# Editing a nanobody against a single-strand-binding protein

The target was a single-strand-binding protein from Cyanophyceae.

Target sequence: MNLCILQAEIMQEPQLRYTPDNQLAVTDMLVQFPGLRPDDPQGRLKVVAWGGLAEQSVKQFKTGDQVLIEGRLGMVKVDLPGGSRTTRAELTAARIFPVQVGESVGGEAVPPAAPVATSAPSPTPVTDEPGADSTPF

Starting nanobody, numbered sequentially along the chain: QVQLAESGGGLVQPGGSLRLSCSASGGNFSEYALGWYRQAPGKQRELVASIIDYVGVYTNYADSVKGRFTISRDNVEKRVYLEMNNLKPEDTAVYYCNAYGGRRFYWGQGTQVTVSS

Folding the sequences together gives this model.
């Protein structure tokens, strides 16, 4: 079994491209996640999505978004500066979910029936970046 | 926090070349995802090229510049470069250096590139 589930921050928004025969959408994004220990550097990983997921991802996700990624780890050869090659891990996504903050703020009134579970999607709380980070100046 | 300063813009004829440079001061240079964006009049800012990792393995380019532009980084001098070859009139824009880290975006003031005969 090759299954990886990762919560990460998008460091570069997805870029849509197509295979050379123009039949299959593909996108790449770079994500960042906490190191194993508090003082460790954060991990970085390339995430690849194909087809409809690729097309949805470029519409839905941007730099700074928190995501939950379900996929498979693979090892791929990549070119280094200077022309040599090395091997890097990549995550091929099967599903990508946004992690939303504040969607179910405490005290949300649900109908009295048993929909308590429907108010339970509480992603990792993440402080929203204000729009000031979108101003280049 | 990091401060970014671009240089190397100017006027060039079609088919010409320019090299943009961006110096970074403050902050931890190795922790930033670095890139170049551009904005032409009346258009939205678009990604031109990015170099996300310290080693420089993870680079991306807009389709319109692939094969013509090259992004690179100098970790000793704390600079990021954009080598622009075979410039076209549609490359005319203000070019911005960008860094992302610590959940914040940092931008330079921009440098004008004009490709005209």
């Amino acid at each position: 079994m090759n299954l990886c589930i990762l919560q990460a921050e998008i460091m570069q928004e997805p870029q849509l491209r197509y295979t050379p025969d123009n039949q299959l959408a593909v996108t790449d994004m770079l994500v960042q996640f906490p190191g194993l220990r508090p003082d460790d550097p954060q991990g970085r990983l390339k995430v690849v999505a194909w087809g409809g997921l690729a097309e949805q991802s470029v519409k839905q996700f941007k730099t700074g978004d928190q995501v939950l990624i379900e996929g498979r780890l693979g090892m791929v050869k990549v070119d280094l500066p200077g022309g040599s090659r090395t091997t890097r891990a990549e995550l091929t996504a099967a599903r990508i979910f946004p992690v939303q903050v504040g969607e179910s703020v405490g005290g949300e009134a649900v109908p009295p029936a048993a929909p308590v579970a429907t108010s339970a999607p509480s992603p990792t709380p993440v402080t929203d970046e204000p729009g000031a980070d979108s101003t280049p100046f | 926090q990091v401060q970014l300063a671009e240089s190397g813009g100017g006027l060039v004829q079609p088919g010409g070349s320019l090299r943009l440079s961006c110096s970074a001061s403050g902050g931890n240079f190795s922790e930033y995802a670095l890139g170049w964006y551009r904005q032409a009049p009346g258009k939205q800012r678009e990604l031109v090229a990015s170099i996300i990792d310290y080693v420089g393995v993870y680079t991306n380019y807009a389709d319109s510049v692939k094969g013509r532009f090259t992004i690179s980084r100098d970790n000793v001098e704390k600079r990021v470069y954009l080598e622009m070859n075979n410039l076209k009139p549609e490359d005319t824009a203000v070019y911005y250096c960008n860094a992302y880290g610590g959940r914040r975006f940092y931008w330079g003031q921009g440098t004008q590139v004009t490709v005209s005969s």

Every structure and binding change here was predicted by computation, and none was measured.

## A33L/S50N

Our first mutant, A33L/S50N, was predicted to destabilize the complex relative to the starting design, our initial reference. In the binder, A33 in CDR1 had grazed target M11, and S50 in CDR2 had hydrogen-bonded to target Q12. The mutant could not be placed reliably, leaving its contacts unknown.

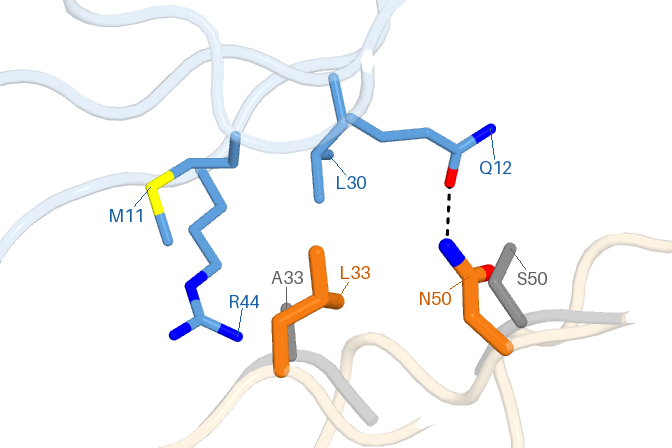
A33L/S50N with target M11, Q12, L30 and R44; old side chains are gray, new ones orange and target residues blue. Only one of the repeated predictions is pictured each time, with dashes for its possible hydrogen bonds; the text goes by what most predictions agree on, which may be fewer bonds.

## S50L/I52E

With S50L/I52E, computed binding went down. Binder I52, in CDR2, had rested against target Q12 and L30 and made a backbone hydrogen bond to target R44. No dependable pose emerged, but glutamate may have suited that partly hydrophobic patch poorly, and leucine could not replace serine's hydrogen bond.

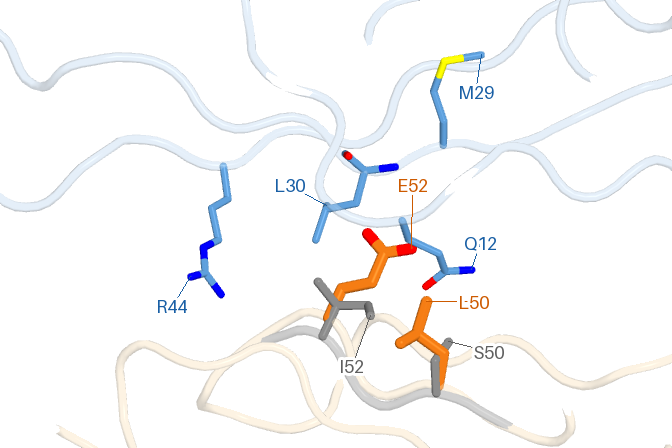
S50L/I52E laid onto the earlier pose, with target Q12, M29, L30 and R44.

## E31Q/V57Y

Predicted binding was weaker for E31Q/V57Y. In CDR1, E31 had made a backbone hydrogen bond to target R44, while V57 in CDR2 had leaned on target V78 and R88. Lost charge or added bulk could have mattered, though the new arrangement was uncertain.

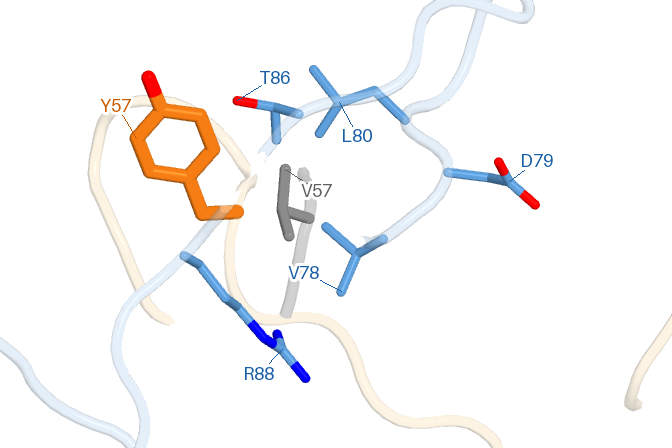
V57Y with target V78, D79, L80, T86 and R88.

## S50Y/F105L

S50Y/F105L reduced predicted binding and gave no trustworthy pose. Tyrosine may have crowded target Q12 where serine had fitted, and leucine may have covered target T63 less well than the ring of F105 in CDR3.

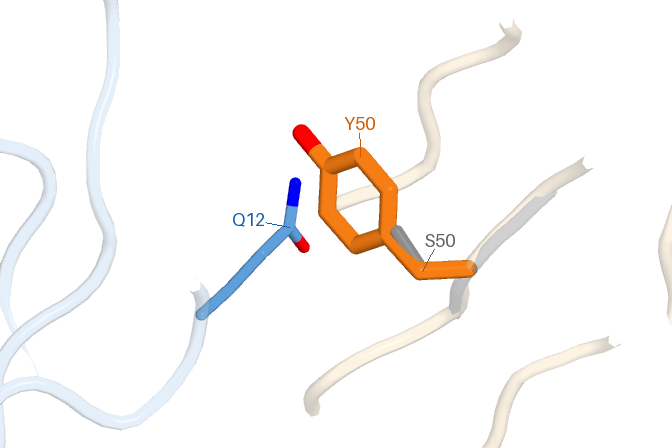
S50Y laid onto the earlier pose, with target Q12.

## E31S/R103V

Computed binding fell with E31S/R103V. In CDR3, R103 had formed a salt bridge with target E9, which valine could not supply. With the pose unresolved and binder E31 also replaced beside target R44, that was only one possible cause.

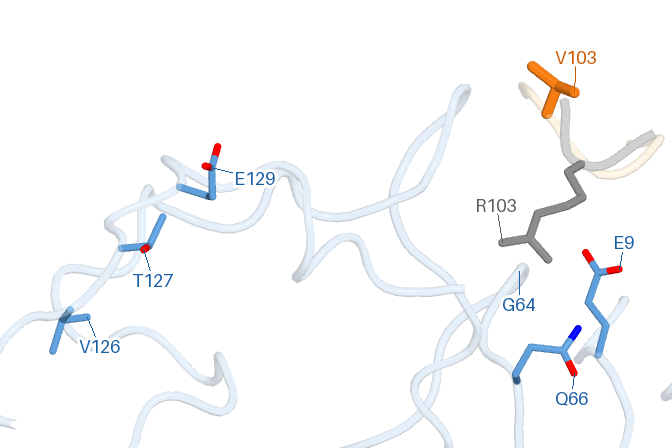
R103V with target residues including E9, G64 and Q66.

## A33P/G56R

A33P/G56R was predicted to destabilize the complex. Binder A33 had only brushed target M11, and G56 in CDR2 had lacked a steady partner. Those contacts explained little, and the mutant's placement was unreliable.

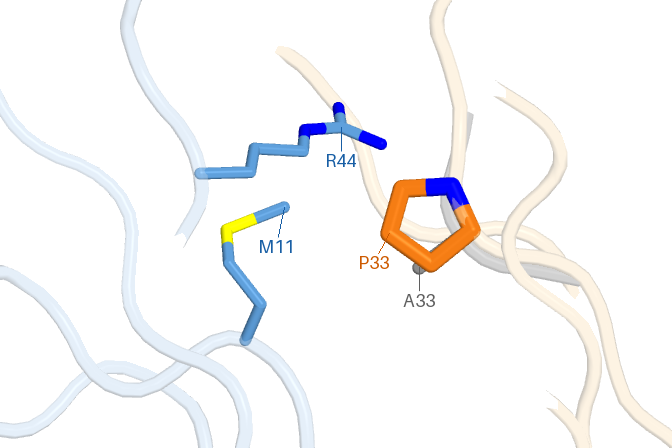
A33P laid onto the earlier pose, with target M11 and R44.

## Y100R/R103I

For Y100R/R103I, predicted binding was reduced. Y100 in CDR3 had hydrogen-bonded to target E9 and lain against target E9, M11 and T63. Replacing both partners of E9 plausibly hurt, although no clear pose showed how.

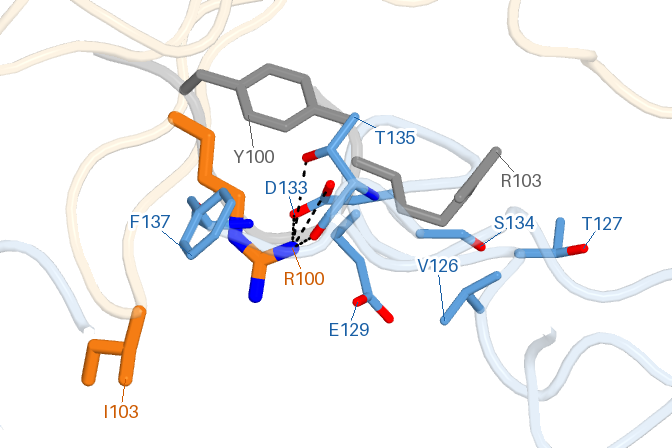
Y100R/R103I with target residues including V126, E129, D133 and F137.

## Y100W/F105Y

Y100W/F105Y weakened predicted binding. Both binder positions stayed aromatic, so the surface around target E9, M11 and T63 perhaps required particular shapes and polar groups. The pose was uncertain, and the starting design remained the reference.

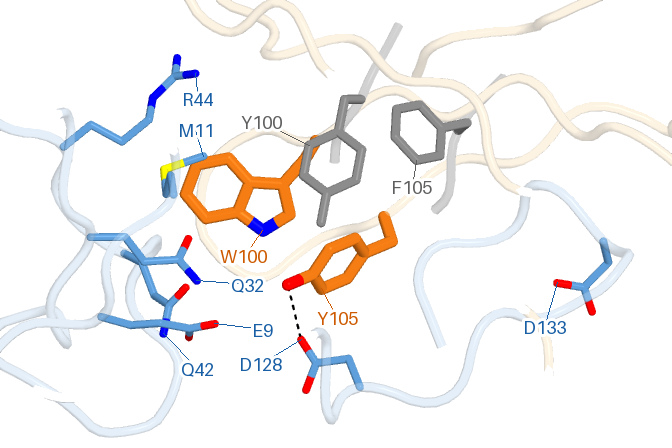
Y100W/F105Y with target residues including E9, M11 and R44.

## Y58K/R104Y

Computed binding went down with Y58K/R104Y. Y58 in CDR2 had nestled against target L30, K46 and R88, whereas R104 in CDR3 had no lasting contact. Lysine may have been repelled by those basic neighbors, but there was no reliable structure to check.

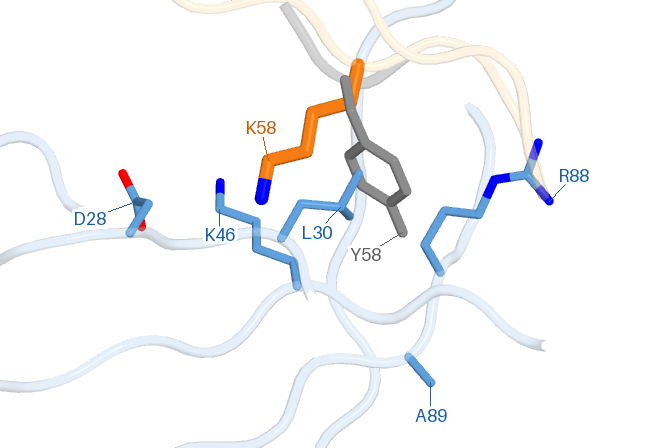
Y58K laid onto the earlier pose, with target D28, L30, K46, R88 and A89.

## D53E/G56S

D53E/G56S improved predicted binding and became the reference. In CDR2, D53 had grazed target R44, and E53 now made a backbone hydrogen bond to it. S56 lightly touched target P81.

The pose shifted too. Binder Y54 settled against target L30, R44 and L45, while binder V57 left target V78 and R88, and binder Y58 also left R88. This reseating may explain the gain, which could not be assigned to either edit alone.

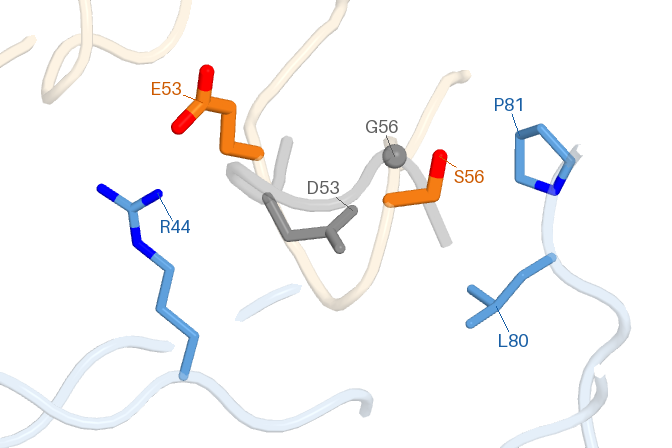
D53E/G56S with target R44, L80 and P81.

## Y58V/Y100L

Predicted binding was far weaker with Y58V/Y100L. In the new reference, binder Y58 had hydrogen-bonded to target D28 and touched target L30 and K46. Binder Y100 had bonded to target E9 and covered target E9, M11, T63 and G64. The mutant had no convincing pose, perhaps because both rings and their hydroxyls were gone.

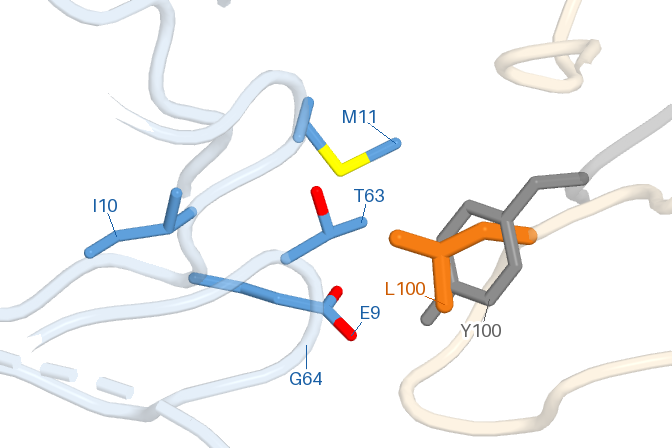
Y100L with target E9, I10, M11, T63 and G64.

## A33L/Y58V

A33L/Y58V was predicted to stabilize the complex, and both edits were carried forward. Where binder A33 had reached only target M11, L33 spanned target M11, Q12 and T63. Binder V58 exchanged the tyrosine's contacts for a backbone hydrogen bond to target Q12, and as the pose moved, binder S50 lost its packing there.

Leucine probably filled space that alanine had left open. Since Y58V was tolerated here, Y100L became the likelier cause of the preceding drop.

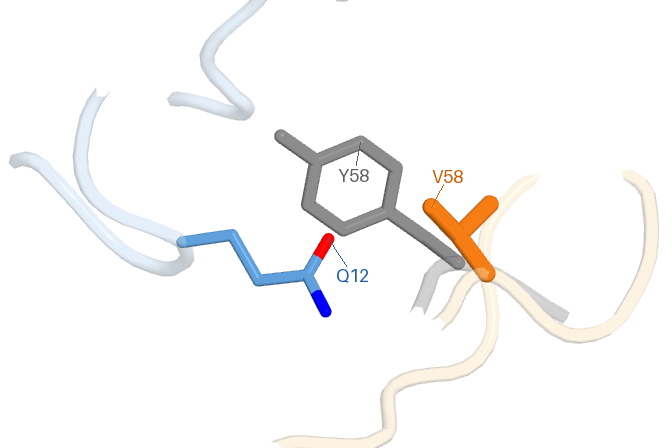
Y58V with target Q12, the old binder laid onto the new pose.

## S50D/R104I

With S50D/R104I, computed binding went down. Binder D50 kept the hydrogen bond to target Q12, while I104 lost a faint contact with target V105. In the shifted pose, binder Y54 reached target R88, but framework Y61 lost a backbone hydrogen bond to target Q15. That loss, or the cost of burying aspartate's charge, may have contributed.

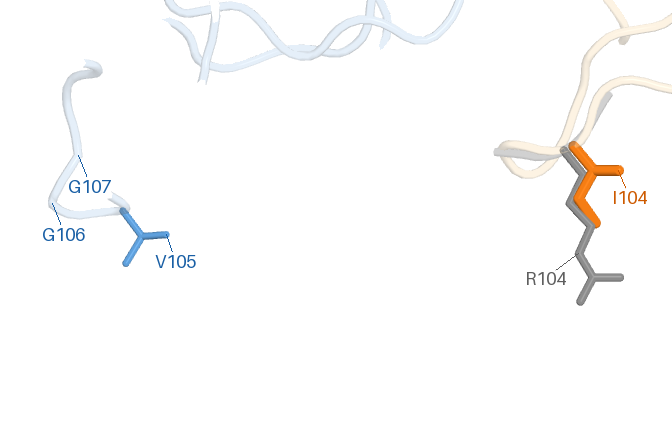
R104I with target V105, G106 and G107.

## T59I/F105Y

T59I/F105Y sharply reduced predicted binding. Position 59 in CDR2 skimmed target Q12 before and after. Binder Y105 traded packing against target T63 for a hydrogen bond to its backbone, and the pose moved, pressing binder V58 against target Q12. Nonpolar packing may have suited T63 better, but the contacts did not explain so large a drop.

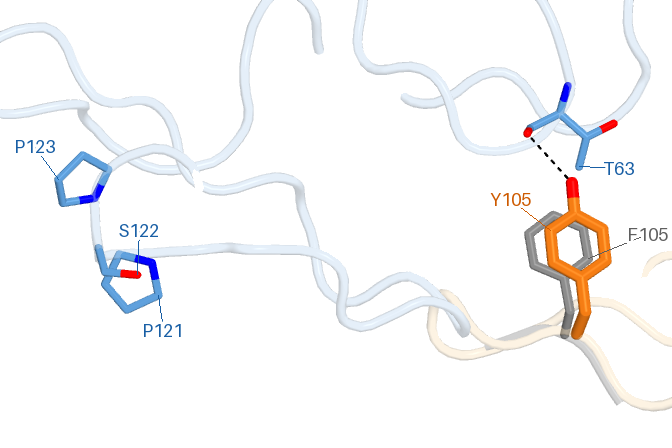
F105Y with target T63, P121, S122 and P123.

## I51N/E53W

I51N/E53W was predicted to destabilize the complex greatly. Despite a shift in pose, binder position 51 still grazed target Q12, and position 53 kept its backbone hydrogen bond to target R44. The contacts offered no explanation, though losing a hydrophobic isoleucine might have unsettled CDR2.

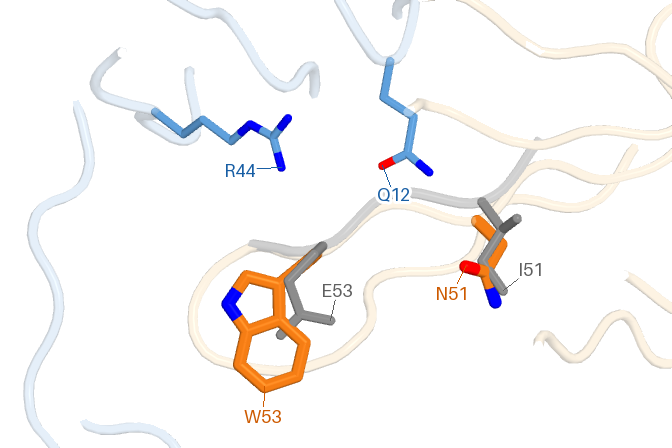
I51N/E53W with target Q12 and R44.

## S50N/V57P

Computed binding went up with S50N/V57P, making it the reference. Binder N50 preserved the hydrogen bond to target Q12, and P57, like the valine before it, had no steady partner. As the pose adjusted, binder V58 gained packing against target Q12, while framework L47 and N60 lost their contacts with target E13. Proline may have stiffened CDR2 in a useful shape, although neither edit was tested alone.

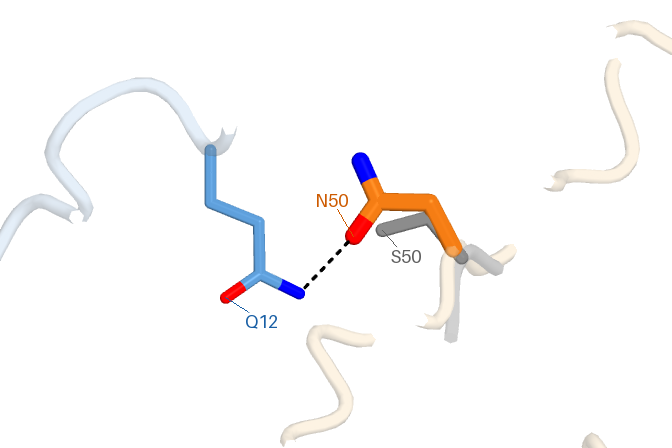
S50N with target Q12.

## The resulting design and its interface

That mutant was the overall best. It carried A33L/S50N/D53E/G56S/V57P/Y58V, with a confidently modelled interface and far stronger predicted binding than the start.

Final sequence: QVQLAESGGGLVQPGGSLRLSCSASGGNFSEYLLGWYRQAPGKQRELVANIIEYVSPVTNYADSVKGRFTISRDNVEKRVYLEMNNLKPEDTAVYYCNAYGGRRFYWGQGTQVTVSS

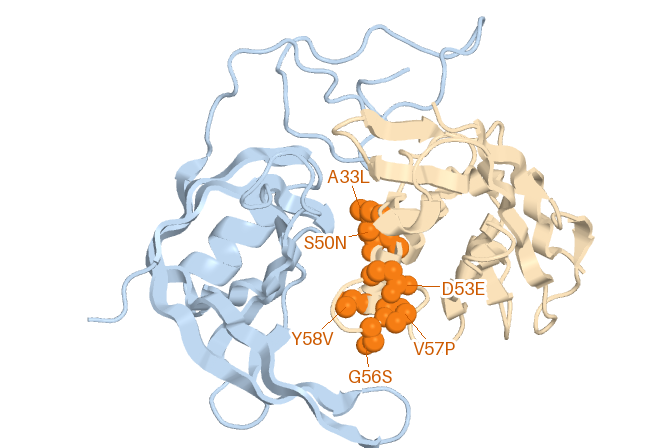
The whole final complex, with the target pale blue, the binder pale orange and side chains differing from the start as orange spheres.

So what did this target want? Around target E9, M11 and T63, the predictions favored nonpolar coverage from binder L33, Y100 and F105, with the tyrosine also hydrogen-bonding to E9. At target Q12, they favored a compact, neutral hydrogen-bond partner at binder position 50, supported by a backbone bond and packing from V58.

Around target L30 and R44, they favored hydrophobic I52 and aromatic Y54 in the binder. Binder E31 and E53 made backbone hydrogen bonds to R44, and acidic E31 added a salt bridge. The framework contributed too, with N60 and Y61 at target Q15, and R45 and W107 at target P111.

The predictions disfavored mutants that replaced binder Y100 or F105, made I51 or I52 polar, or put leucine, tyrosine or aspartate at position 50. All edits came in pairs, so these preferences remained inferences. Context mattered as well: A33L/S50N reduced predicted binding in the starting design, yet both edits belonged to the best one, where CDR2 had changed around them.